A helix that displays small, greasy side chains next to charged ones posed a mixed chemical problem for a binder: it had to cover the nonpolar surface closely without stranding the polar groups away from water. The helix in question lay near the C-terminus of putative 2'-deoxynucleoside 5'-phosphate N-hydrolase 1 from Podocopida, and the binder was a 93-residue helical miniprotein.

Target sequence: MKMAPQYNIYLCGSIRGGRQDVQIYGKIAEKLKEYGTVLTPFVADPNVRDEEDLDDRAIFERDNGLMAQADVLVAEVTVPSLGVGMELGWALRDKRIPILCLYRPQNELSALVRGLADGNTNQVKDYKEEELDQIIEDFFNILAVKNVAESGDK

Starting binder sequence: SLSWLKLFKSAENAEEALEQMKRLLEIAEELAEEAEEGELDLTIEELAKLLNILNKLFKRDVEENGGPSEEVEEIYEAAMAIIAYLARYLFNN

The two are predicted to dock like this:
């Protein structure tokens, strides 16, 4: 019998989205904990002090190091962010891990981001807040099927 | 389509969970036959729901009984093998 996998989950989103976005990142992070470890809990905390005095290079190296551990990326992409764009690129081309992008359709989403949806494990989903839990559950259910398709034992 | 998905609800007890696992195995066997004939009408999303249902039923039985009986474990393993076959079919076609 195989146990359900526990993922290392990289959660990212723009820090410039304001109070509403931080609350939404928190809800996403709490749901994600059902599927593993959220590597980036600070994204959901507007008052995180563990990032005090880190210079830009230290922040880059921290986030790049966390990405190296990631099995899955979940990105909230409503508010455009170059940093999130770089993290999507790392996940897609370097790590080659599944990606879930979540957005509210406030603005048009870049075609490059919409095009991440591959009809396989990568998804780009618009959402209302009440739909988040189901969207996340569906994403991980598909990952579970992919894992079963690829298994030898373990 | 998904009339067979409606057969599966949260099981209220281990006896119901076992009965639903047996029905799930029968459905999985029918889907495998359709795949062998080249006529499978199943999406990855639907298979993901079937896998999720199987795991919930197994967990329900294990939680109530303190561990799987040999019968429950055999049914689970058989259904998982078929779901793995269907998953490989869907991801490769």
């Amino acid at each position: 019998m195989k146990m359900a996998p526990q993922y290392n989950i990289y959660l990212c989103g723009s820090i410039r989205g304001g109070r509403q976005d931080v609350q939404i990142y928190g809800k996403i992070a709490e749901k994600l904990k059902e599927y593993g470890t959220v590597l980036t809990p600070f994204v959901a905390d507007p008052n995180v002090r563990d990032e005090e005095d880190l210079d830009d290079r230290a922040i880059f190296e921290r986030d790049n190091g966390l990405m190296a551990q990631a099995d899955v990326l979940v990105a909230e992409v409503t508010v455009p962010s170059l940093g999130v764009g770089m993290e999507l690129g790392w996940a897609l081309r370097d790590k080659r891990i599944p990606i879930l992008c979540l957005y509210r359709p406030q603005n048009e989403l870049s075609a490059l981001v919409r095009g991440l949806a591959d009809g396989n494990t990568n998804q780009v989903k618009d959402y209302k807040e009440e739909e988040l839990d189901q969207i996340i559950e569906d994403f991980f259910n598909i990952l579970a099927v992919k894992n079963v398709a690829e298994s030898g034992d373990k | 389509s998904l009339s067979w998905l409606k057969l599966f609800k949260s099981a209220e007890n281990a006896e119901e969970a076992l009965e639903q696992m047996k029905r799930l195995l029968e459905i999985a066997e029918e889907l495998a036959e359709e795949a062998e004939e080249g006529e499978l009408d199943l999406t990855i999303e639907e298979l993901a729901k079937l896998l999720n249902i199987l795991n919930k039923l197994f967990k329900r039985d294990v939680e109530e009984n303190g561990g799987p009986s040999e019968e429950v474990e055999e049914i689970y393993e058989a259904a998982m093998a078929i779901i793995a076959y269907l998953a490989r079919y869907l991801f490769n076609n």

All structures and changes in binding described here came from computation, and none was checked by experiment.

The target offered a nonpolar strip of I142, A144, V145, V148 and A149, with acidic E137 and D138 at one end and D153 at the other. In the starting model, the binder's third helix laid I44, L47, A48, L51 and N52 along target residues N141 to V145. Its fourth helix placed M80 and A84 on target V148, A87 and R88 on target A149, and F91 among target N120, V145 and K146. Each variant was built from the best design so far, called the reference, and compared with it.

For the first variant, which combined L51G, E77S, A84L and F91W, the predicted verdict on binding was strongly unfavorable. No reliable complex emerged, so only the old contacts could be read. Glycine removed the leucine that had covered target A144 and V145, and serine replaced a glutamate hydrogen-bonded to the backbone of target M1. Binder positions 84 and 91 both grew where they already met the target. Lost packing and crowding were both plausible, but the four effects could not be separated.

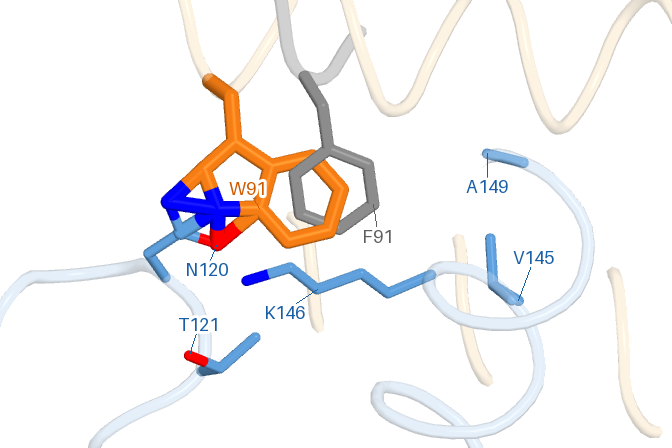
F91W is shown near target N120, V145 and K146, with the old side chain in gray, the new one in orange and target residues in blue. Only one of the repeated predictions is pictured each time, with dashes for its possible hydrogen bonds; only those that persist from model to model count as bonds in the text.

The binder was next modified through A87G, and its predicted affinity rose. The alanine, in the fourth helix, had rested on target A149, whereas glycine only grazed V145 and A149. Binder R88 gained a hydrogen bond to the backbone of target A149, although binder K56 lost its salt bridge to target E137. Glycine usually costs helix stability, but here removing a methyl group may have let the two helices settle together more comfortably. This variant became the reference.

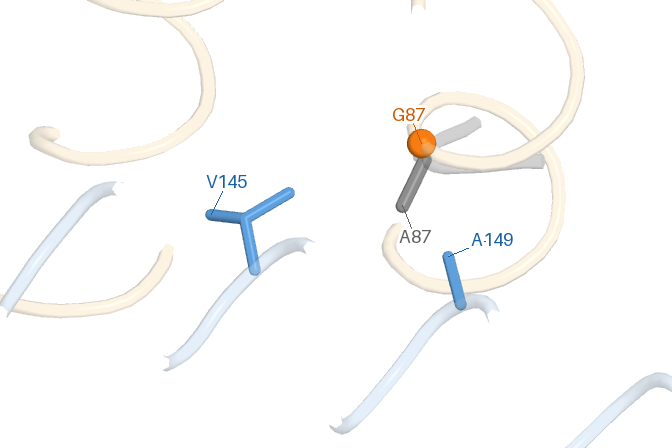
A87G is shown beside target V145 and A149.

Against that baseline, L51F, N52K, R88M and F91Y together sharply lowered predicted affinity. The variant had no dependable docked arrangement. In the reference, binder R88 both hydrogen-bonded to the backbone of target A149 and paired with target D153, and a methionine side chain could do neither. The other substitutions enlarged residues already touching the target, so no single culprit could be named.

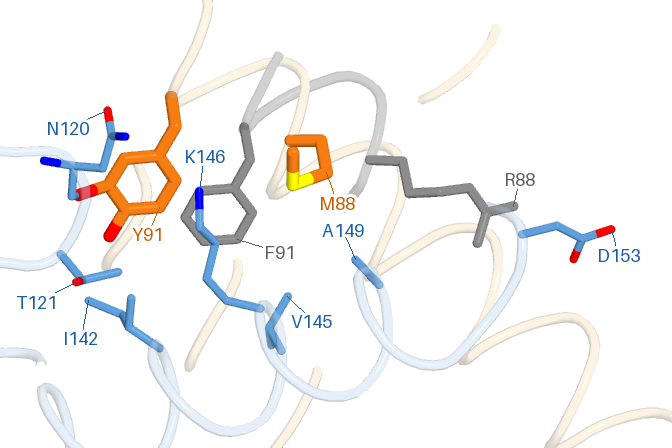
F91Y and R88M are shown with target N120, V145, K146, A149 and D153.

With E45T, L51H, K59E and V72S, the computed verdict was favorable. In the binder's third helix, E45 had lain against target I142, while T45 lay against D138, possibly helped by the removal of a negative charge near that aspartate. H51 kept the leucine's contacts with target A144 and V145 and extended to V148. Binder E59 reached target M1, which the lysine had not steadily done, and position 72 stayed out of contact. Binder F91 also gained packing on target I142 and a backbone hydrogen bond to N120. The credit belonged to the group, and all four substitutions were carried forward.

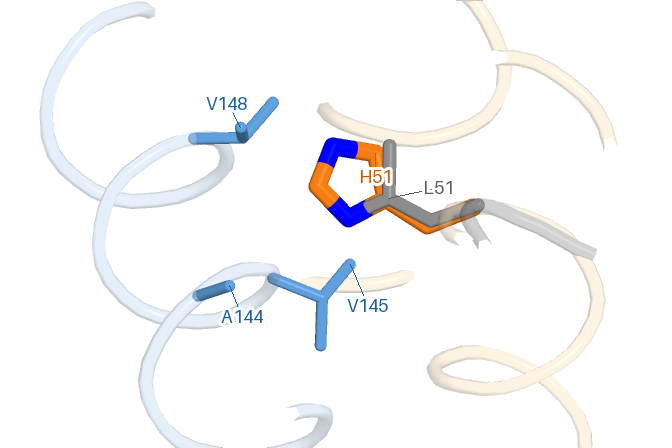
L51H is shown with target A144, V145 and V148.

L47Y, A48E, N52T and E59Y then altered the third helix, and predicted affinity fell steeply. The model could not place this binder with confidence. Binder L47 had covered target V145, and A48 had fitted against N141 and I142. A bulky tyrosine and a charged glutamate seemed poor matches for those close quarters, though the changes to binder N52, on target N141, and E59, on target M1, could also have contributed.

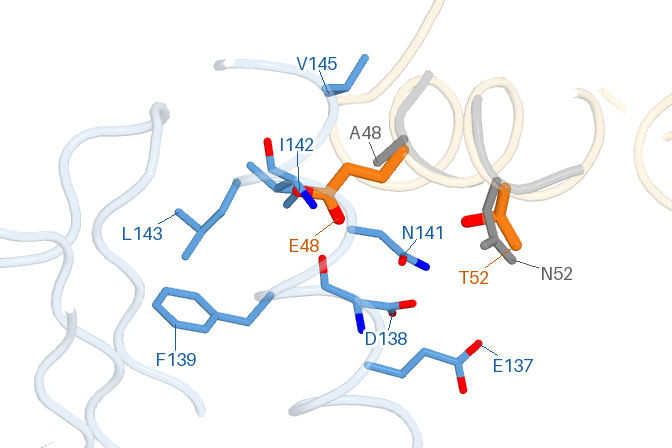
A48E and N52T are overlaid on the reference pose near target E137, D138, N141 and I142.

Relative to the same reference, I83V alone greatly reduced computed affinity. Binder I83, in the fourth helix, had only brushed target V145, yet shortening it by one carbon left no trustworthy complex. So faint a contact did not explain the result. The isoleucine may have supported the binder's own helix packing, a role that interface contacts would not reveal.

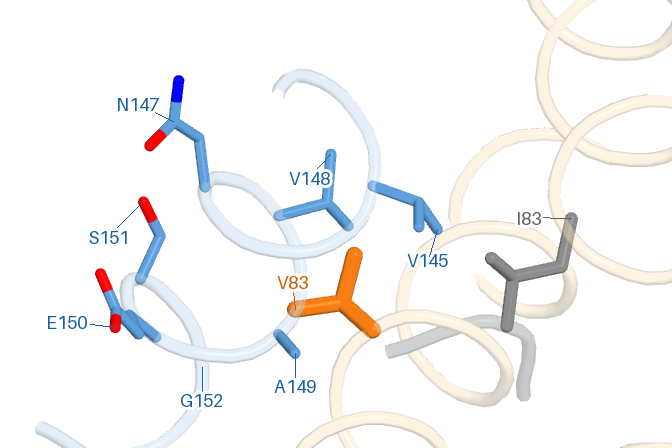
I83V is overlaid on the reference pose near target V145, V148 and A149.

For K49R, the binding prediction came out favorable. The lysine, in the third helix, had only skimmed target Q134 and D138, while arginine formed a salt bridge with D138. Both residues carry a positive charge, so the gain probably came from geometry: arginine reaches slightly farther, and its flat guanidinium group pairs well with a carboxylate. R49 joined the reference.

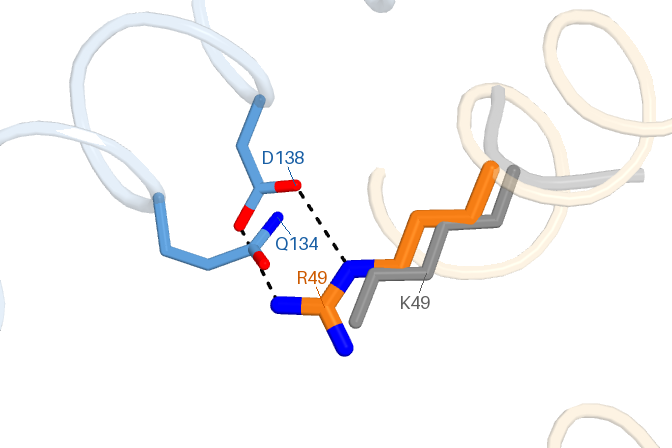
K49R is shown with target Q134 and D138.

When the binder received N55H, E59D, I83V and F91Y, its modelled affinity dropped a long way. This time there was a complex to inspect. Y91 still touched target N120 and K146, but lacked the phenylalanine's packing on I142 and V145 and its backbone hydrogen bond to N120. Binder V83 lost touch with the target, and H51 no longer reached target V148. Binder H55 and D59 made only glancing contacts with target K2 and M1, respectively. The tyrosine hydroxyl may have displaced the ring, but I83V had already been damaging alone, so tyrosine could not be assigned the blame.

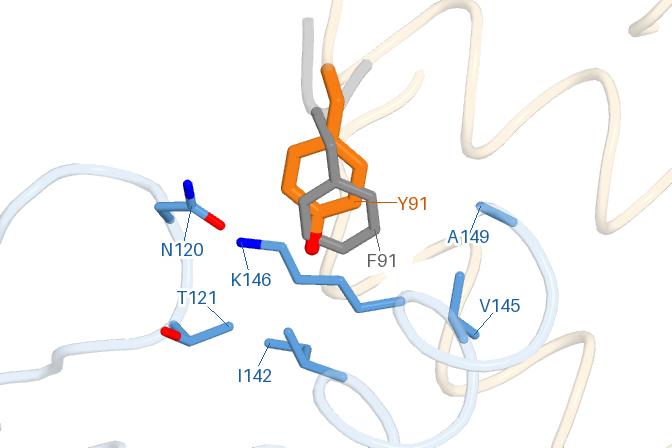
F91Y is shown among target N120, I142, V145 and K146.

Compared with the reference, Y76F left predicted affinity about level. Neither aromatic ring at this fourth-helix position made lasting contact with the target, so the hydroxyl apparently contributed little to the interface. The tyrosine was retained.

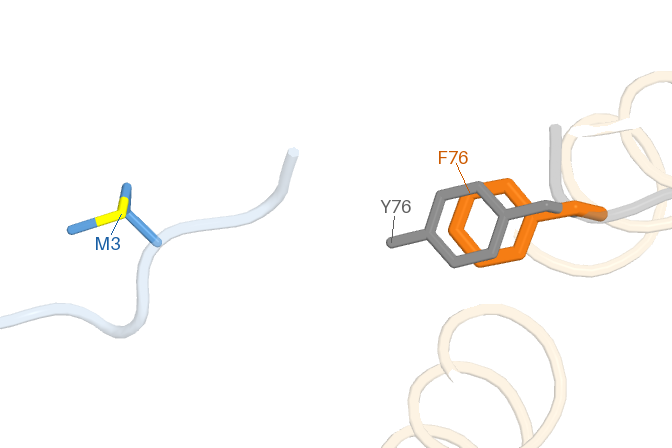
Y76F is shown with target M3.

On M80E, the computed verdict was neutral. Glutamate preserved the methionine's packing on target V148 and added a salt bridge to target K2, while binder N52 gained a hydrogen bond to target E137. However, binder H51 lost its contact with target V148. These gains and losses may have cancelled, particularly since an exposed salt bridge must repay the cost of partly dehydrating its charges. The reference kept M80.

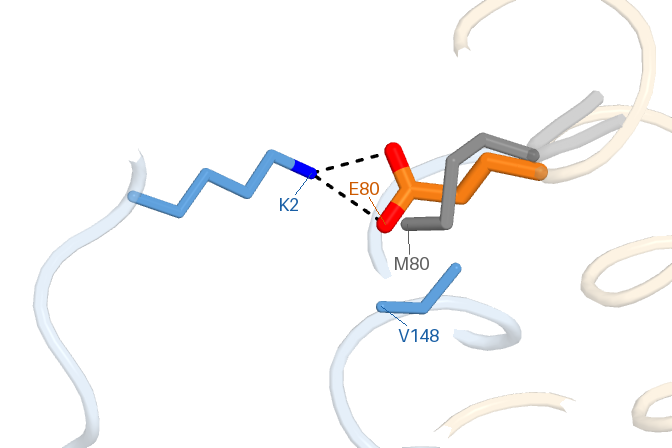
M80E is shown with target K2 and V148.

Through R49I the binder changed again, and its predicted affinity declined. The salt bridge to target D138 disappeared, and the short, uncharged isoleucine found no stable contact in its place. Read alongside K49R, this suggested that the position benefited from a positive charge able to reach the aspartate. Arginine stayed.

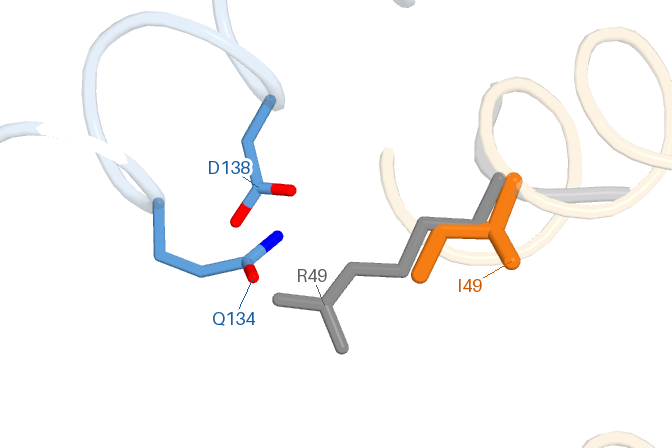
R49I is shown with target Q134 and D138.

N55R kept expected affinity close to the baseline. Neither asparagine nor arginine at this third-helix position held a contact with the target. Unlike R49, the new arginine found no acidic partner there, which probably explained its lack of effect. It was not adopted.

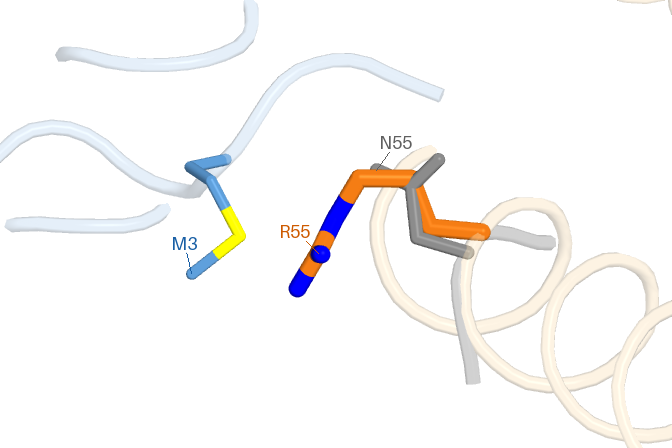
N55R is shown with target M3.

For G87L, the prediction was strongly unfavorable. Glycine had scarcely met target A149, whereas leucine pressed on both V145 and A149. In exchange, binder L47 lost its packing on target V145, A84 on target V148, and R88 on target A149. The leucine seemed to act as a wedge, making contacts of its own while lifting other residues away. That reading fitted the whole series at position 87, where glycine outperformed both alanine and leucine, and glycine remained.

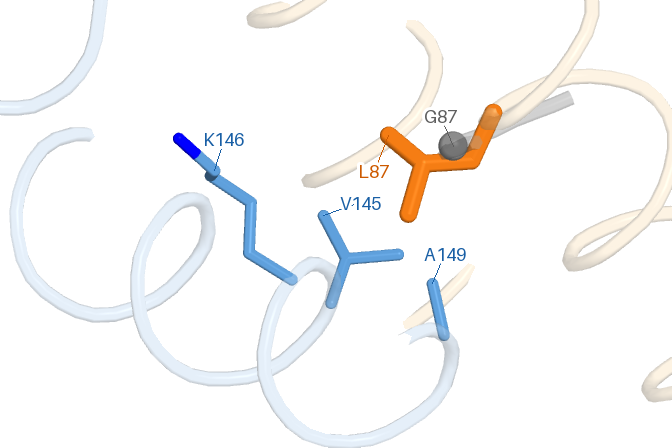
G87L is shown with target V145, K146 and A149.

With L47E, A48G, R49N and F91R in the binder, computed affinity fell sharply. No credible bound structure was obtained. Charged side chains replaced binder L47 and F91, which had both covered target V145, glycine removed the methyl group facing target N141 and I142, and asparagine gave up the charge that paired with target D138. Any of these could have hurt, and the reference was unchanged.

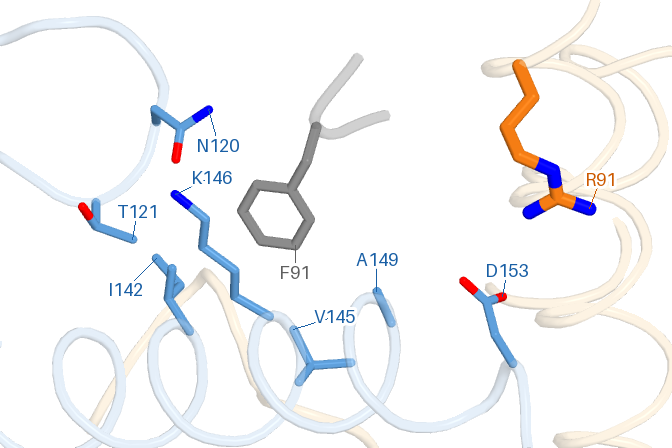
F91R is overlaid on the reference pose near target N120, I142, V145 and K146.

Set against the reference, A32E made essentially no difference to predicted affinity. The position lay in the binder's second helix, away from the interface, and neither side chain engaged the target. The substitution was not kept.

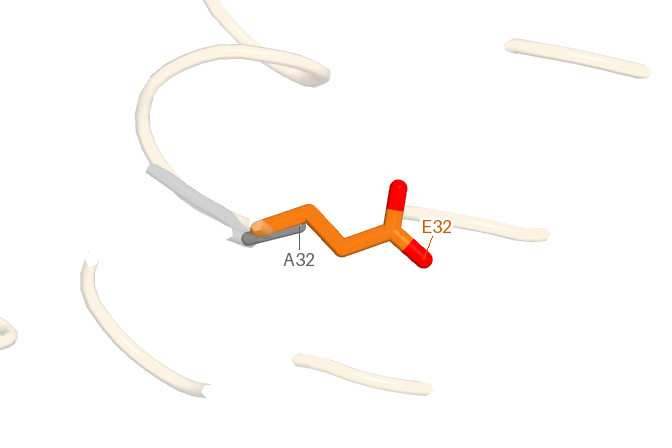
A32E is shown with no target residue close enough to be drawn.

The best design overall was therefore the reference established by K49R, carrying E45T, K49R, L51H, K59E, V72S and A87G. It had a confidently modelled interface and was predicted to bind far better than the starting design.

Final binder sequence: SLSWLKLFKSAENAEEALEQMKRLLEIAEELAEEAEEGELDLTITELARLHNILNKLFERDVEENGGPSEESEEIYEAAMAIIAYLGRYLFNN

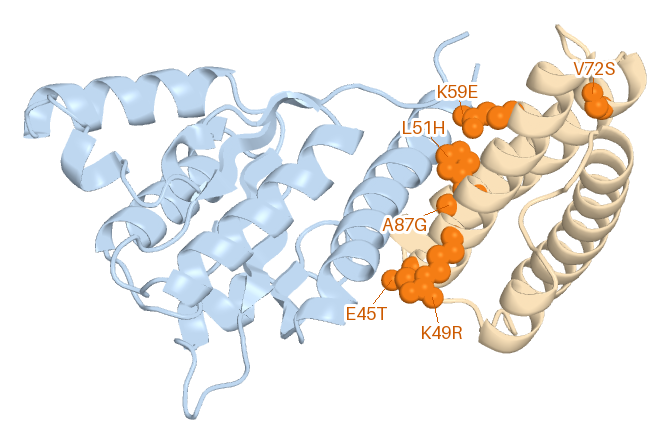
The final complex is shown with the target in pale blue, the binder in pale orange and the side chains that differ from the start as orange spheres.

Taken together, the predictions favored close coverage of the target's nonpolar strip, with arginines pairing with the acids at either end. The clearest preferences were glycine at binder position 87 opposite target A149, arginine at 49 for target D138, and isoleucine retained at 83. The favored interface also used binder I44, L47 and A48 over target I142 and V145, H51 across target A144, V145 and V148, and A84 and M80 on target V148, with glutamate tolerated at 80. Binder R88 engaged target A149 and D153, while F91 spanned the target's N120 loop and the helix. Support for keeping L47, A48, H51, A84, R88 and F91 was less direct, since they changed only in groups. The predictions argued against bulk at 87, shortening 83 or losing the charge at 49, and more tentatively against large or charged replacements over the nonpolar strip. Substitutions that made no target contact offered no predicted gain on their own.